# Edits to a minibinder against a ChsH2 OB-fold protein

An exposed β-strand edge poses two chemical problems at once. Its backbone needs hydrogen-bond partners to replace water, and its side chains, here a mix of polar and nonpolar groups, need compatible neighbors. The target presenting this edge is a ChsH2 C-terminal OB-fold domain-containing protein from Halobacteria.

Target sequence: MRAQREDGYDDLLDALADDDGYYYACPAGHGSLPPREVCPTCGDDELTTEPLPDTGTVVTFTEIAVPSPSFSGQTPVVVIADFGPVRLTGRFVDEPDRLEVGSAVAPTVASSPDGGRHVGVRLASER

The starting design is an 84-residue minibinder that lays its first strand along that edge and adds contacts from two helices.

Starting sequence: SIHMPLLPKHERMIKILGRRLLKKTGSNVVIFKVYHKGIIFTLVVEMDKKGRIHPVMTATKDDPKVAAEAAEIIIEFMRLLLNQ

Predicted starting complex, target first:
Amino acid sequence: MRAQREDGYDDLLDALADDDGYYYACPAGHGSLPPREVCPTCGDDELTTEPLPDTGTVVTFTEIAVPSPSFSGQTPVVVIADFGPVRLTGRFVDEPDRLEVGSAVAPTVASSPDGGRHVGVRLASER
Amino acid sequence: SIHMPLLPKHERMIKILGRRLLKKTGSNVVIFKVYHKGIIFTLVVEMDKKGRIHPVMTATKDDPKVAAEAAEIIIEFMRLLLNQ
């Protein structure tokens, strides 16, 4: 393991880019995403790495309105999707008018204008 | 739409993160709209002339438990925006 570590978020993004997304699970079965050093529910630090399912279901999404040109060229739609043991929070990368609660989505990596990477989701392909 | 009081813990965090977000965007107001459990929540985060933050949440239905969930979702979204 020779990747530069900042907080485990970049490790997750690297894995998502390879279609190898994961989450952490504690012994009680609580999932942790984004990855954390301890379970955010119970504080247990004996975590295992579990594969993220290929698709999840949108349970919520958020739109933002800012009267500022600093968001020009951005469409900040954030989705929370249910992937079973965990929920994924990510930036929606497809056309917002196709998004609804109940949509099937897949994990991806989203880029920001400043060159940063973020967890994203896109509409899942049929088949 | 219906006014939904924020839990004190959520109000405190929204004020902290909201101040940072308003400074980052150069605006005195930001509006979040959350579609959650069949309810639409709107959170208006506004800074007054004295620099104080006034968060107000409204919803299409009166469900305080779901409103508390929506506040947590907005806090998570604010953190995501600030990490850019």

Every structure and outcome here is computed, and none is measured in a laboratory. Each variant is built on the best design so far, called the reference, and compared with it. Residues belong to the binder unless labeled as the target's.

## K33Q and Q84Y

K33, in the first strand, pairs its backbone with target E63. The terminal Q84 hydrogen-bonds to target R91 and rests against target H118. The calculation disfavors this variant. The model cannot place it reliably on the target, so no contacts explain the loss, and neither edit can be singled out.

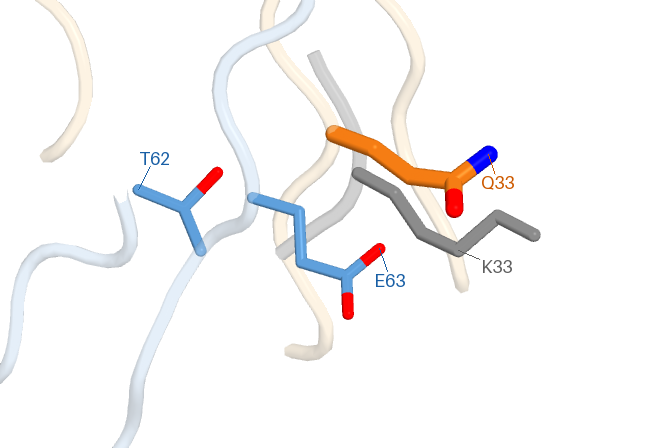
K33Q near target T62 and E63, with the old side chain gray, the new one orange and target residues blue. In every panel, a dashed line is a polar contact in that particular model; the text goes by what most predictions agree on, which may be fewer bonds.

## V29K and I73V

V29, early in the strand, touches target P67, while I73 in the second helix lies against target T60 and I80. By the model, this variant is more likely to bind, and it becomes the reference. Both new residues keep the same partners, which leaves the gain unexplained. Lysine may suit a partly exposed position, or the smaller valine may let the helix settle.

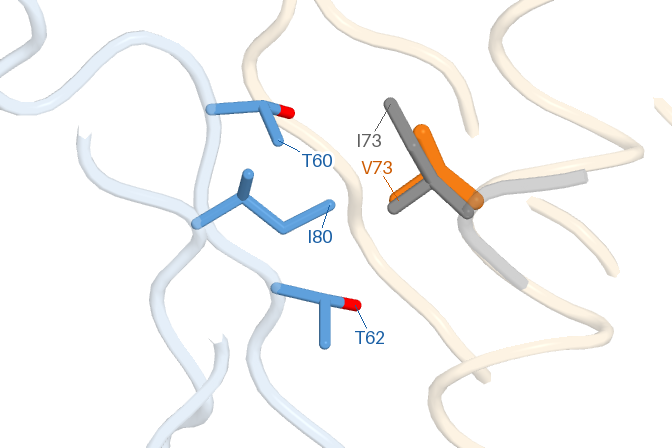
I73V beside target T60, T62 and I80.

## Y35I and H36S

At the strand's far end, Y35 pairs its backbone with target F61 and lies against target F61 and E63. H36 touches and hydrogen-bonds to target T60. The pair of edits is strongly disfavored by the calculation. No dependable complex emerges, perhaps because removing both rings strips too much surface from this end.

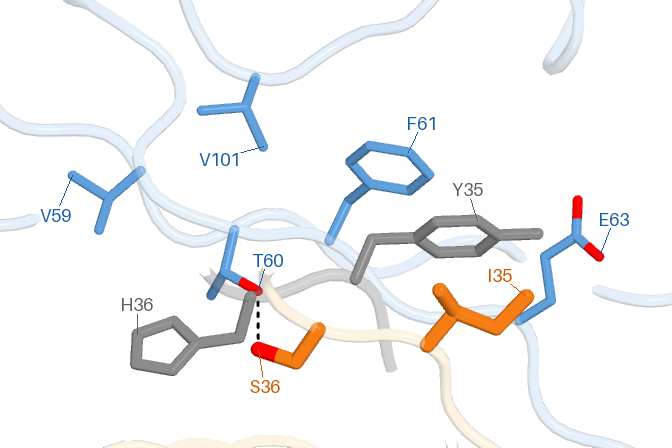
Y35I and H36S with target V59, T60, F61, E63 and V101.

## Y35H

This edit changes only Y35, the strand residue against target F61 and E63. The calculation has no real preference, so the reference stays. H35 keeps the backbone pairing and packing with target F61 and hydrogen-bonds to target E63. A smaller polar ring seems able to do tyrosine's job.

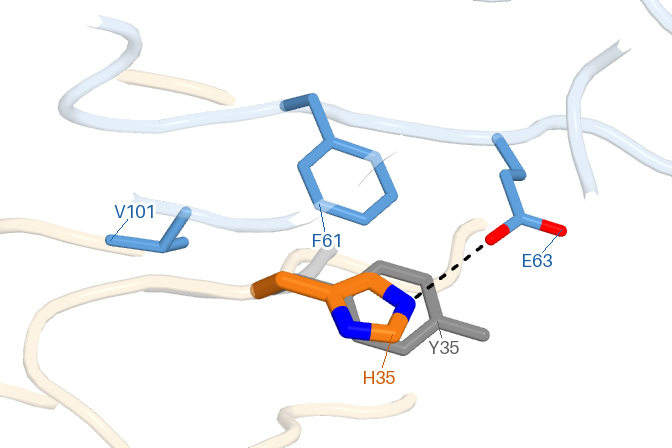
Y35H beside target F61, E63 and V101.

## K37Y and N83M

K37, in the loop after the strand, only grazes target V59, and N83 in the second helix has no lasting target contact. The model rates this variant less likely to bind. Neither new side chain finds a steady partner, so the edits may simply leave more hydrophobic surface in water.

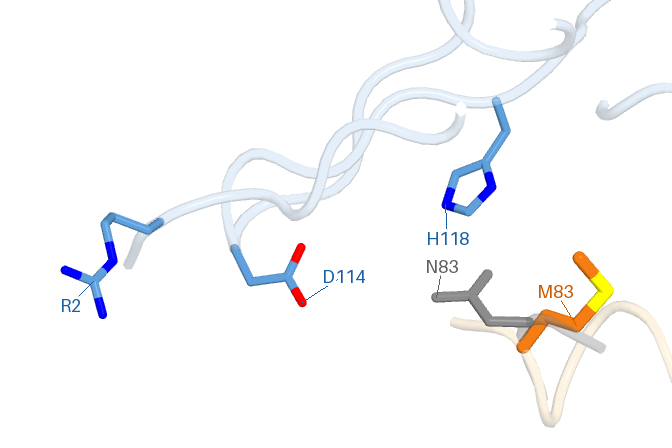
N83M with target R2, D114 and H118.

## K29S and Q84M

K29 rests on target P67, while Q84 has no stable target contact in the current reference. Together the edits are disfavored by the calculation. S29 hardly reaches the proline and M84 finds no partner. Elsewhere, F32 gains target T62 and T25 loses target V66. Thinner packing on the target's loop could account for the result, though neither edit is tested alone.

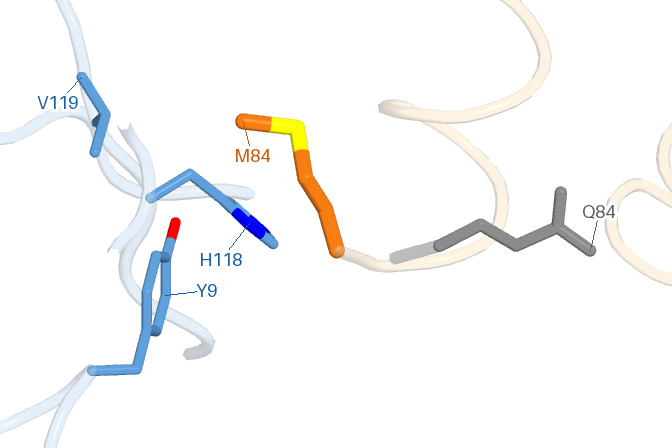
Q84M near target Y9, H118 and V119, with the old binder laid onto the new pose.

## I31L and Y35M

Both positions take part in strand pairing, I31 with target A65 and Y35 with target F61. Y35 also lies against target F61 and E63. Binding becomes far less likely by the model, which finds no trustworthy arrangement. Losing a strand-favoring β-branched residue, losing the ring, or both may undermine the pairing.

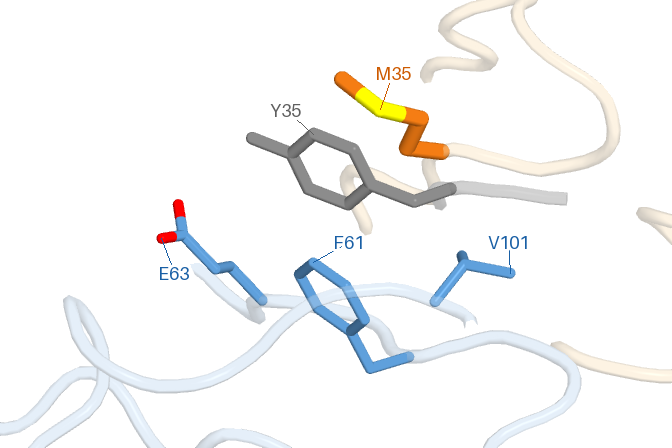
Y35M beside target F61, E63 and V101.

## K33H

The backbone of K33 hydrogen-bonds to target T62 and pairs with target E63. Histidine here is disfavored by the calculation. The pairing survives and F32 gains contact with target T62, but the bond from position 33 to that threonine disappears. The ring may nudge the backbone into a poorer position.

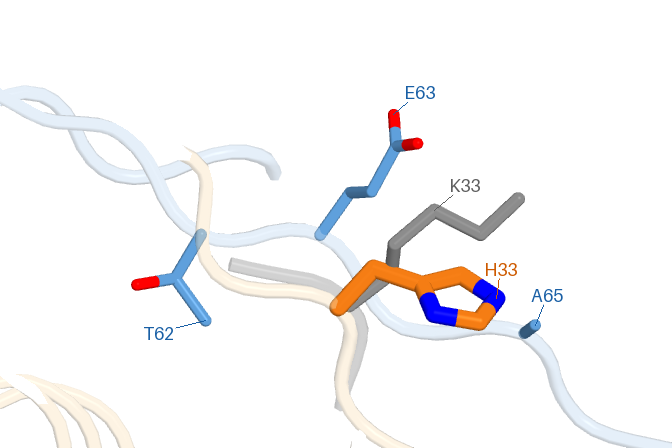
K33H with target T62, E63 and A65.

## V34N

V34 sets a nonpolar side chain from the strand against target T62. The calculation strongly favors this variant, which becomes the reference. N34 hydrogen-bonds to target T60 and T62 and to the backbone of target F61. Its amide probably satisfies polar groups that valine could only cover.

Other contacts adjust too. I31 and K33 gain target A65, and F77 gains target E63. T25 and K29 lose target V66 and P67, respectively, and H36 loses its hydrogen bond to target T60.

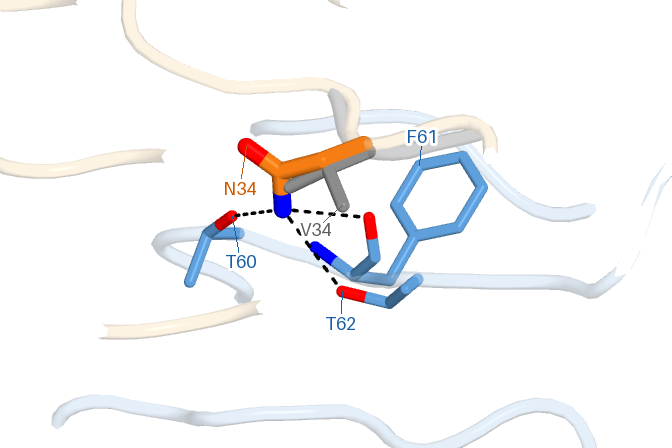
V34N among target T60, F61 and T62.

## Y35H and H36Y

Y35 now hydrogen-bonds to target T60, F61 and E63 and lies against the latter two, while H36 leans on target T60. By the model, the variant is about as likely to bind as the reference, and it is not kept. H35 preserves the hydrogen bonds but no longer packs against target E63, and Y36 reaches both target V59 and T60. Exchanging the rings appears to preserve what matters here.

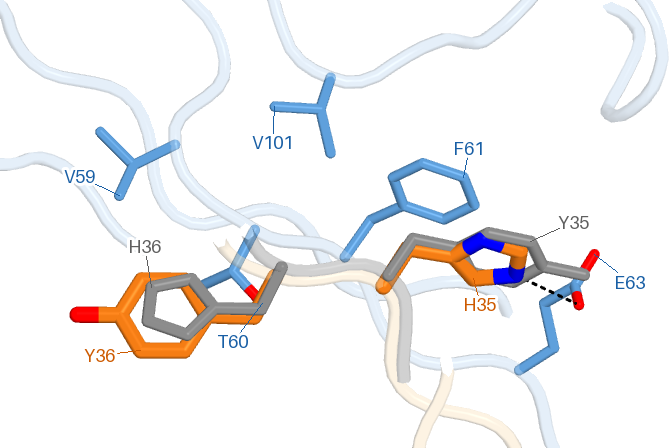
Y35H and H36Y with target V59, T60, F61, E63 and V101.

## F32W and Y35T

In the strand, F32 touches target I64, and Y35 engages target T60, F61 and E63. This combination is heavily disfavored by the calculation. The binder shifts, and although W32 reaches target T62 and I64, T35 only brushes target T60 and no longer pairs with target F61. Loss of the ring at 35 is a plausible cause, but the bulky tryptophan could also displace the strand.

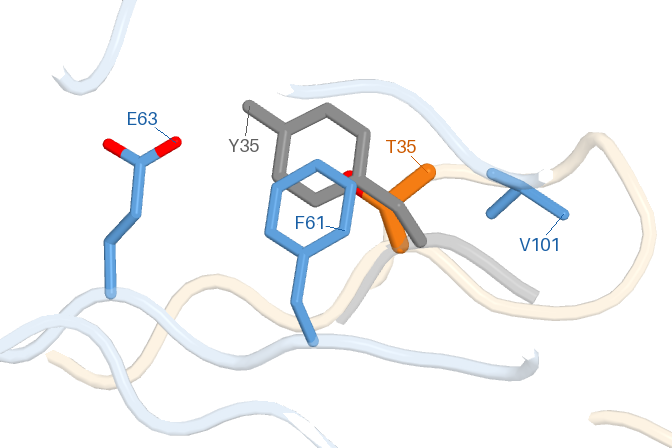
Y35T with target F61, E63 and V101.

## K33G

K33 pairs with target E63 and, in this reference, also touches target A65. Removing its side chain makes binding less likely, by the model. G33 keeps the pairing but loses the alanine contact, while F32 gains target T62. Glycine's flexibility probably makes the strand costlier to hold in shape.

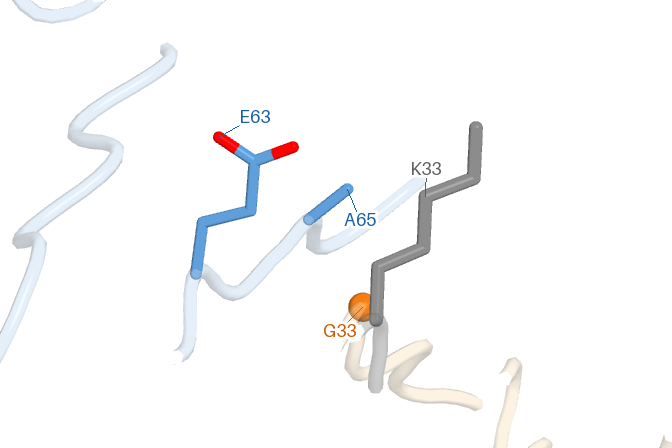
K33G beside target E63 and A65.

## I74N and F77N

In the second helix, I74 grazes target T62, and F77 spreads over target T62, E63, I64, P76 and V78. The calculation neither favors nor disfavors the variant, and the reference stands. N77 touches target T62 and I64 and hydrogen-bonds to the threonine, while N74 stays marginal. N34 loses its bond to target T60 as H36 gains one. Gains and losses may cancel, and the large ring at 77 appears dispensable.

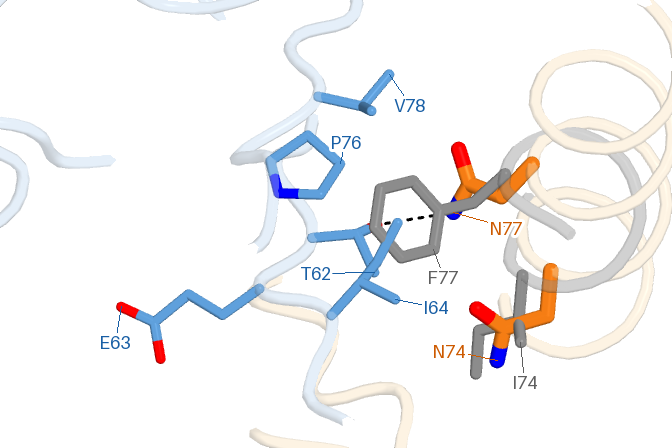
F77N and I74N with target T62, E63, I64, P76 and V78.

## T25L and F77T

T25 in the first helix touches target F71, and F77 covers the patch around target T62, I64 and V78. The model finds this variant more likely to bind, so both edits enter the reference. L25 meets target V66 instead, and T77 retains target T62, I64 and V78.

K29, F32 and L80 gain target P67, T62 and T89, respectively, while I31 and K33 stop packing against target A65. Leucine may suit the target's nonpolar loop, or a smaller residue at 77 may let its neighbors approach. The credit cannot be divided between them.

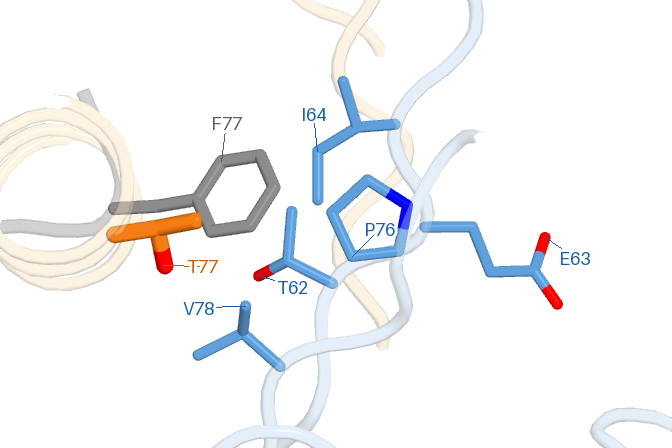
F77T with target T62, E63, I64, P76 and V78.

## I74K

I74, in the second helix, makes only glancing contact with target T62. With lysine here, the design is far less likely to bind, by the model. K74 has no steady target partner. N34 loses its bonds to target F61 and T62, and Y35 loses its backbone pairing, despite gains such as a bond from T77 to target T62. A long, charged side chain probably disturbs the neighboring polar network, so a residue can matter while scarcely touching the target.

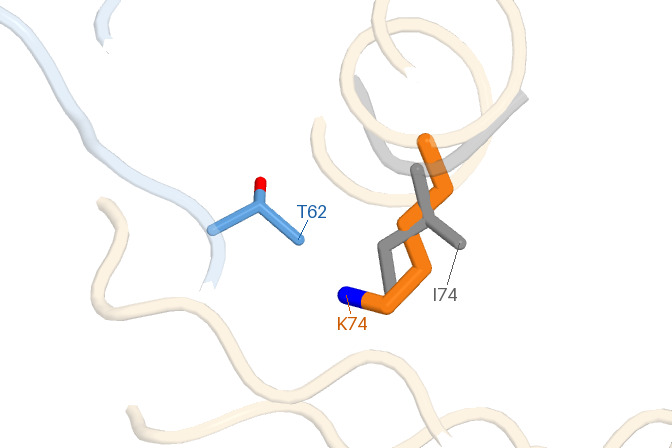
I74K near target T62.

## H36T and L80Y

H36 rests on target T60, and L80 in the second helix lies against target V78 and T89. The calculation rates the variant level with the reference, which stays. T36 hydrogen-bonds to target T60. Y80 keeps leucine's partners, adds target G90 and R91, and bonds to the backbones of target R91 and V119. Q84, however, loses its bond to target R91. The new bonds may only repay that loss and the cost of displacing water.

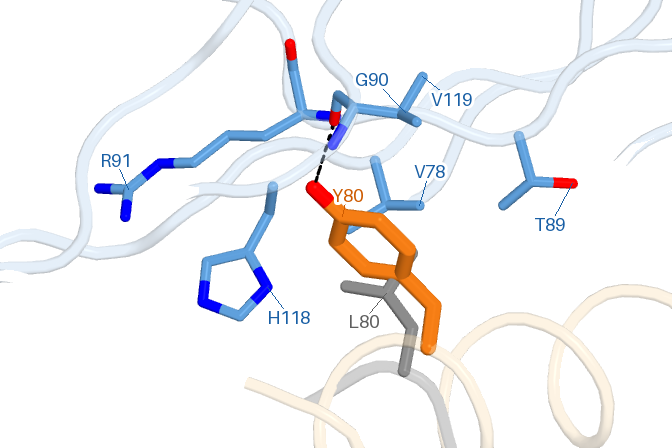
L80Y among target V78, T89, G90, R91, H118 and V119.

## V30M and F32N

In the strand, V30 skims target I64, A65 and V66, and F32 sits against target T62 and I64. The modeled likelihood of binding hardly moves, and neither edit is kept. M30 settles on target I64 while N32 makes only faint contact. L80 and L81 gain packing as Q84 loses target R91 and H118, so contact seems redistributed without net benefit.

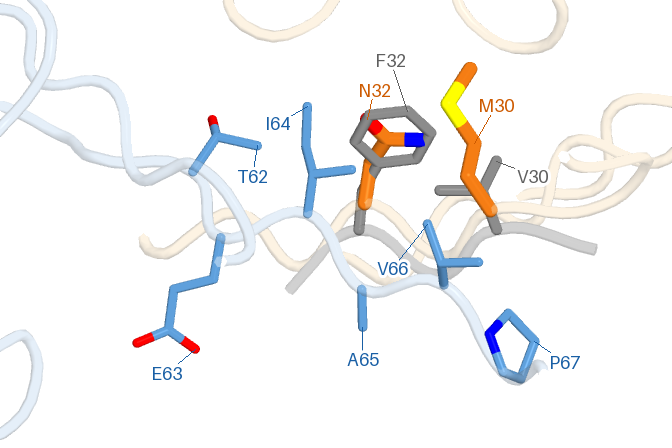
F32N and V30M along target T62 through P67.

## K33Y

In the current reference, K33 meets the target only through backbone pairing with target E63. Tyrosine is neither favored nor disfavored by the calculation, so lysine stays. Y33 keeps that pairing and adds nothing. Tyrosine is comfortable in strands, which suggests that this position mainly needs to maintain backbone geometry.

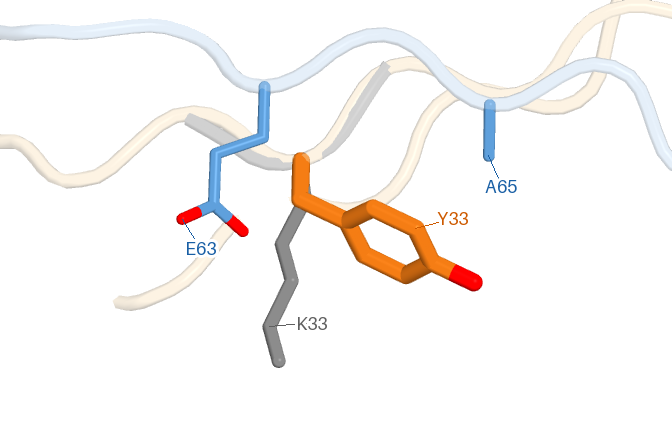
K33Y beside target E63 and A65.

## E76Q

E76, in the second helix, touches and hydrogen-bonds to target T89. By the model, binding is about equally likely, and the reference is unchanged. Q76 loses the packing but retains the hydrogen bond, so the negative charge appears unnecessary.

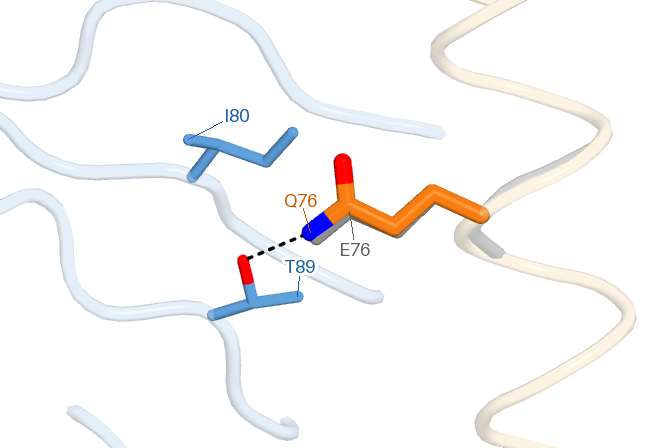
E76Q near target I80 and T89.

## The design with T25L, V29K, V34N, I73V and F77T

The best design overall carries these five edits. The calculation strongly favors it over the start, and its interface is predicted with confidence.

Final sequence: SIHMPLLPKHERMIKILGRRLLKKLGSNKVIFKNYHKGIIFTLVVEMDKKGRIHPVMTATKDDPKVAAEAAEVIIETMRLLLNQ

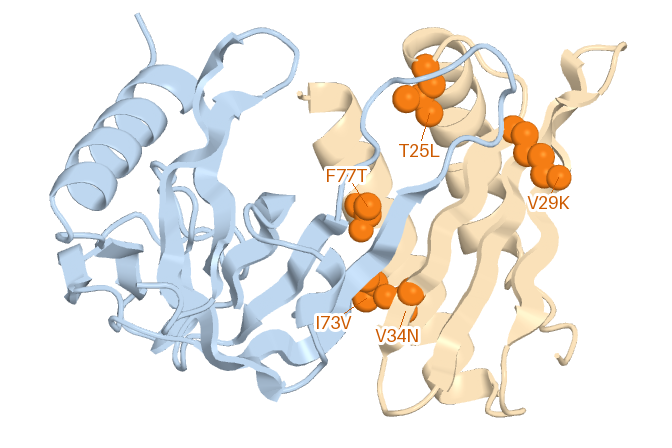
The whole final complex, with the target pale blue, the binder pale orange and side chains that differ from the start as orange spheres.

## What this target wants from a binder

The predictions favor a strand whose positions 31, 33 and 35 pair with the backbones of target A65, E63 and F61. The clearest side-chain preference is asparagine over valine at 34, where the amide bonds to target T60, T62 and the backbone between them. Position 35 appears to want a ring with a polar group, either tyrosine or histidine. Every variant without one fares far worse, although each carries a second edit.

Around the strand, the favored design places small side chains at 73 and 77 against the target's sheet, with L25 and K29 on target V66 and P67. These preferences all come from paired edits. Position 76 can bond to target T89 through an acid or an amide, and position 80 accepts leucine or, alongside H36T, tyrosine over target V78.

The predictions argue against lysine at 74, against glycine or histidine at 33 and, less directly, against hydrophobic replacements at the rim that find no partner. Added contacts alone do not ensure better predicted binding, so the priority is to preserve the strand pairing and the polar network around N34.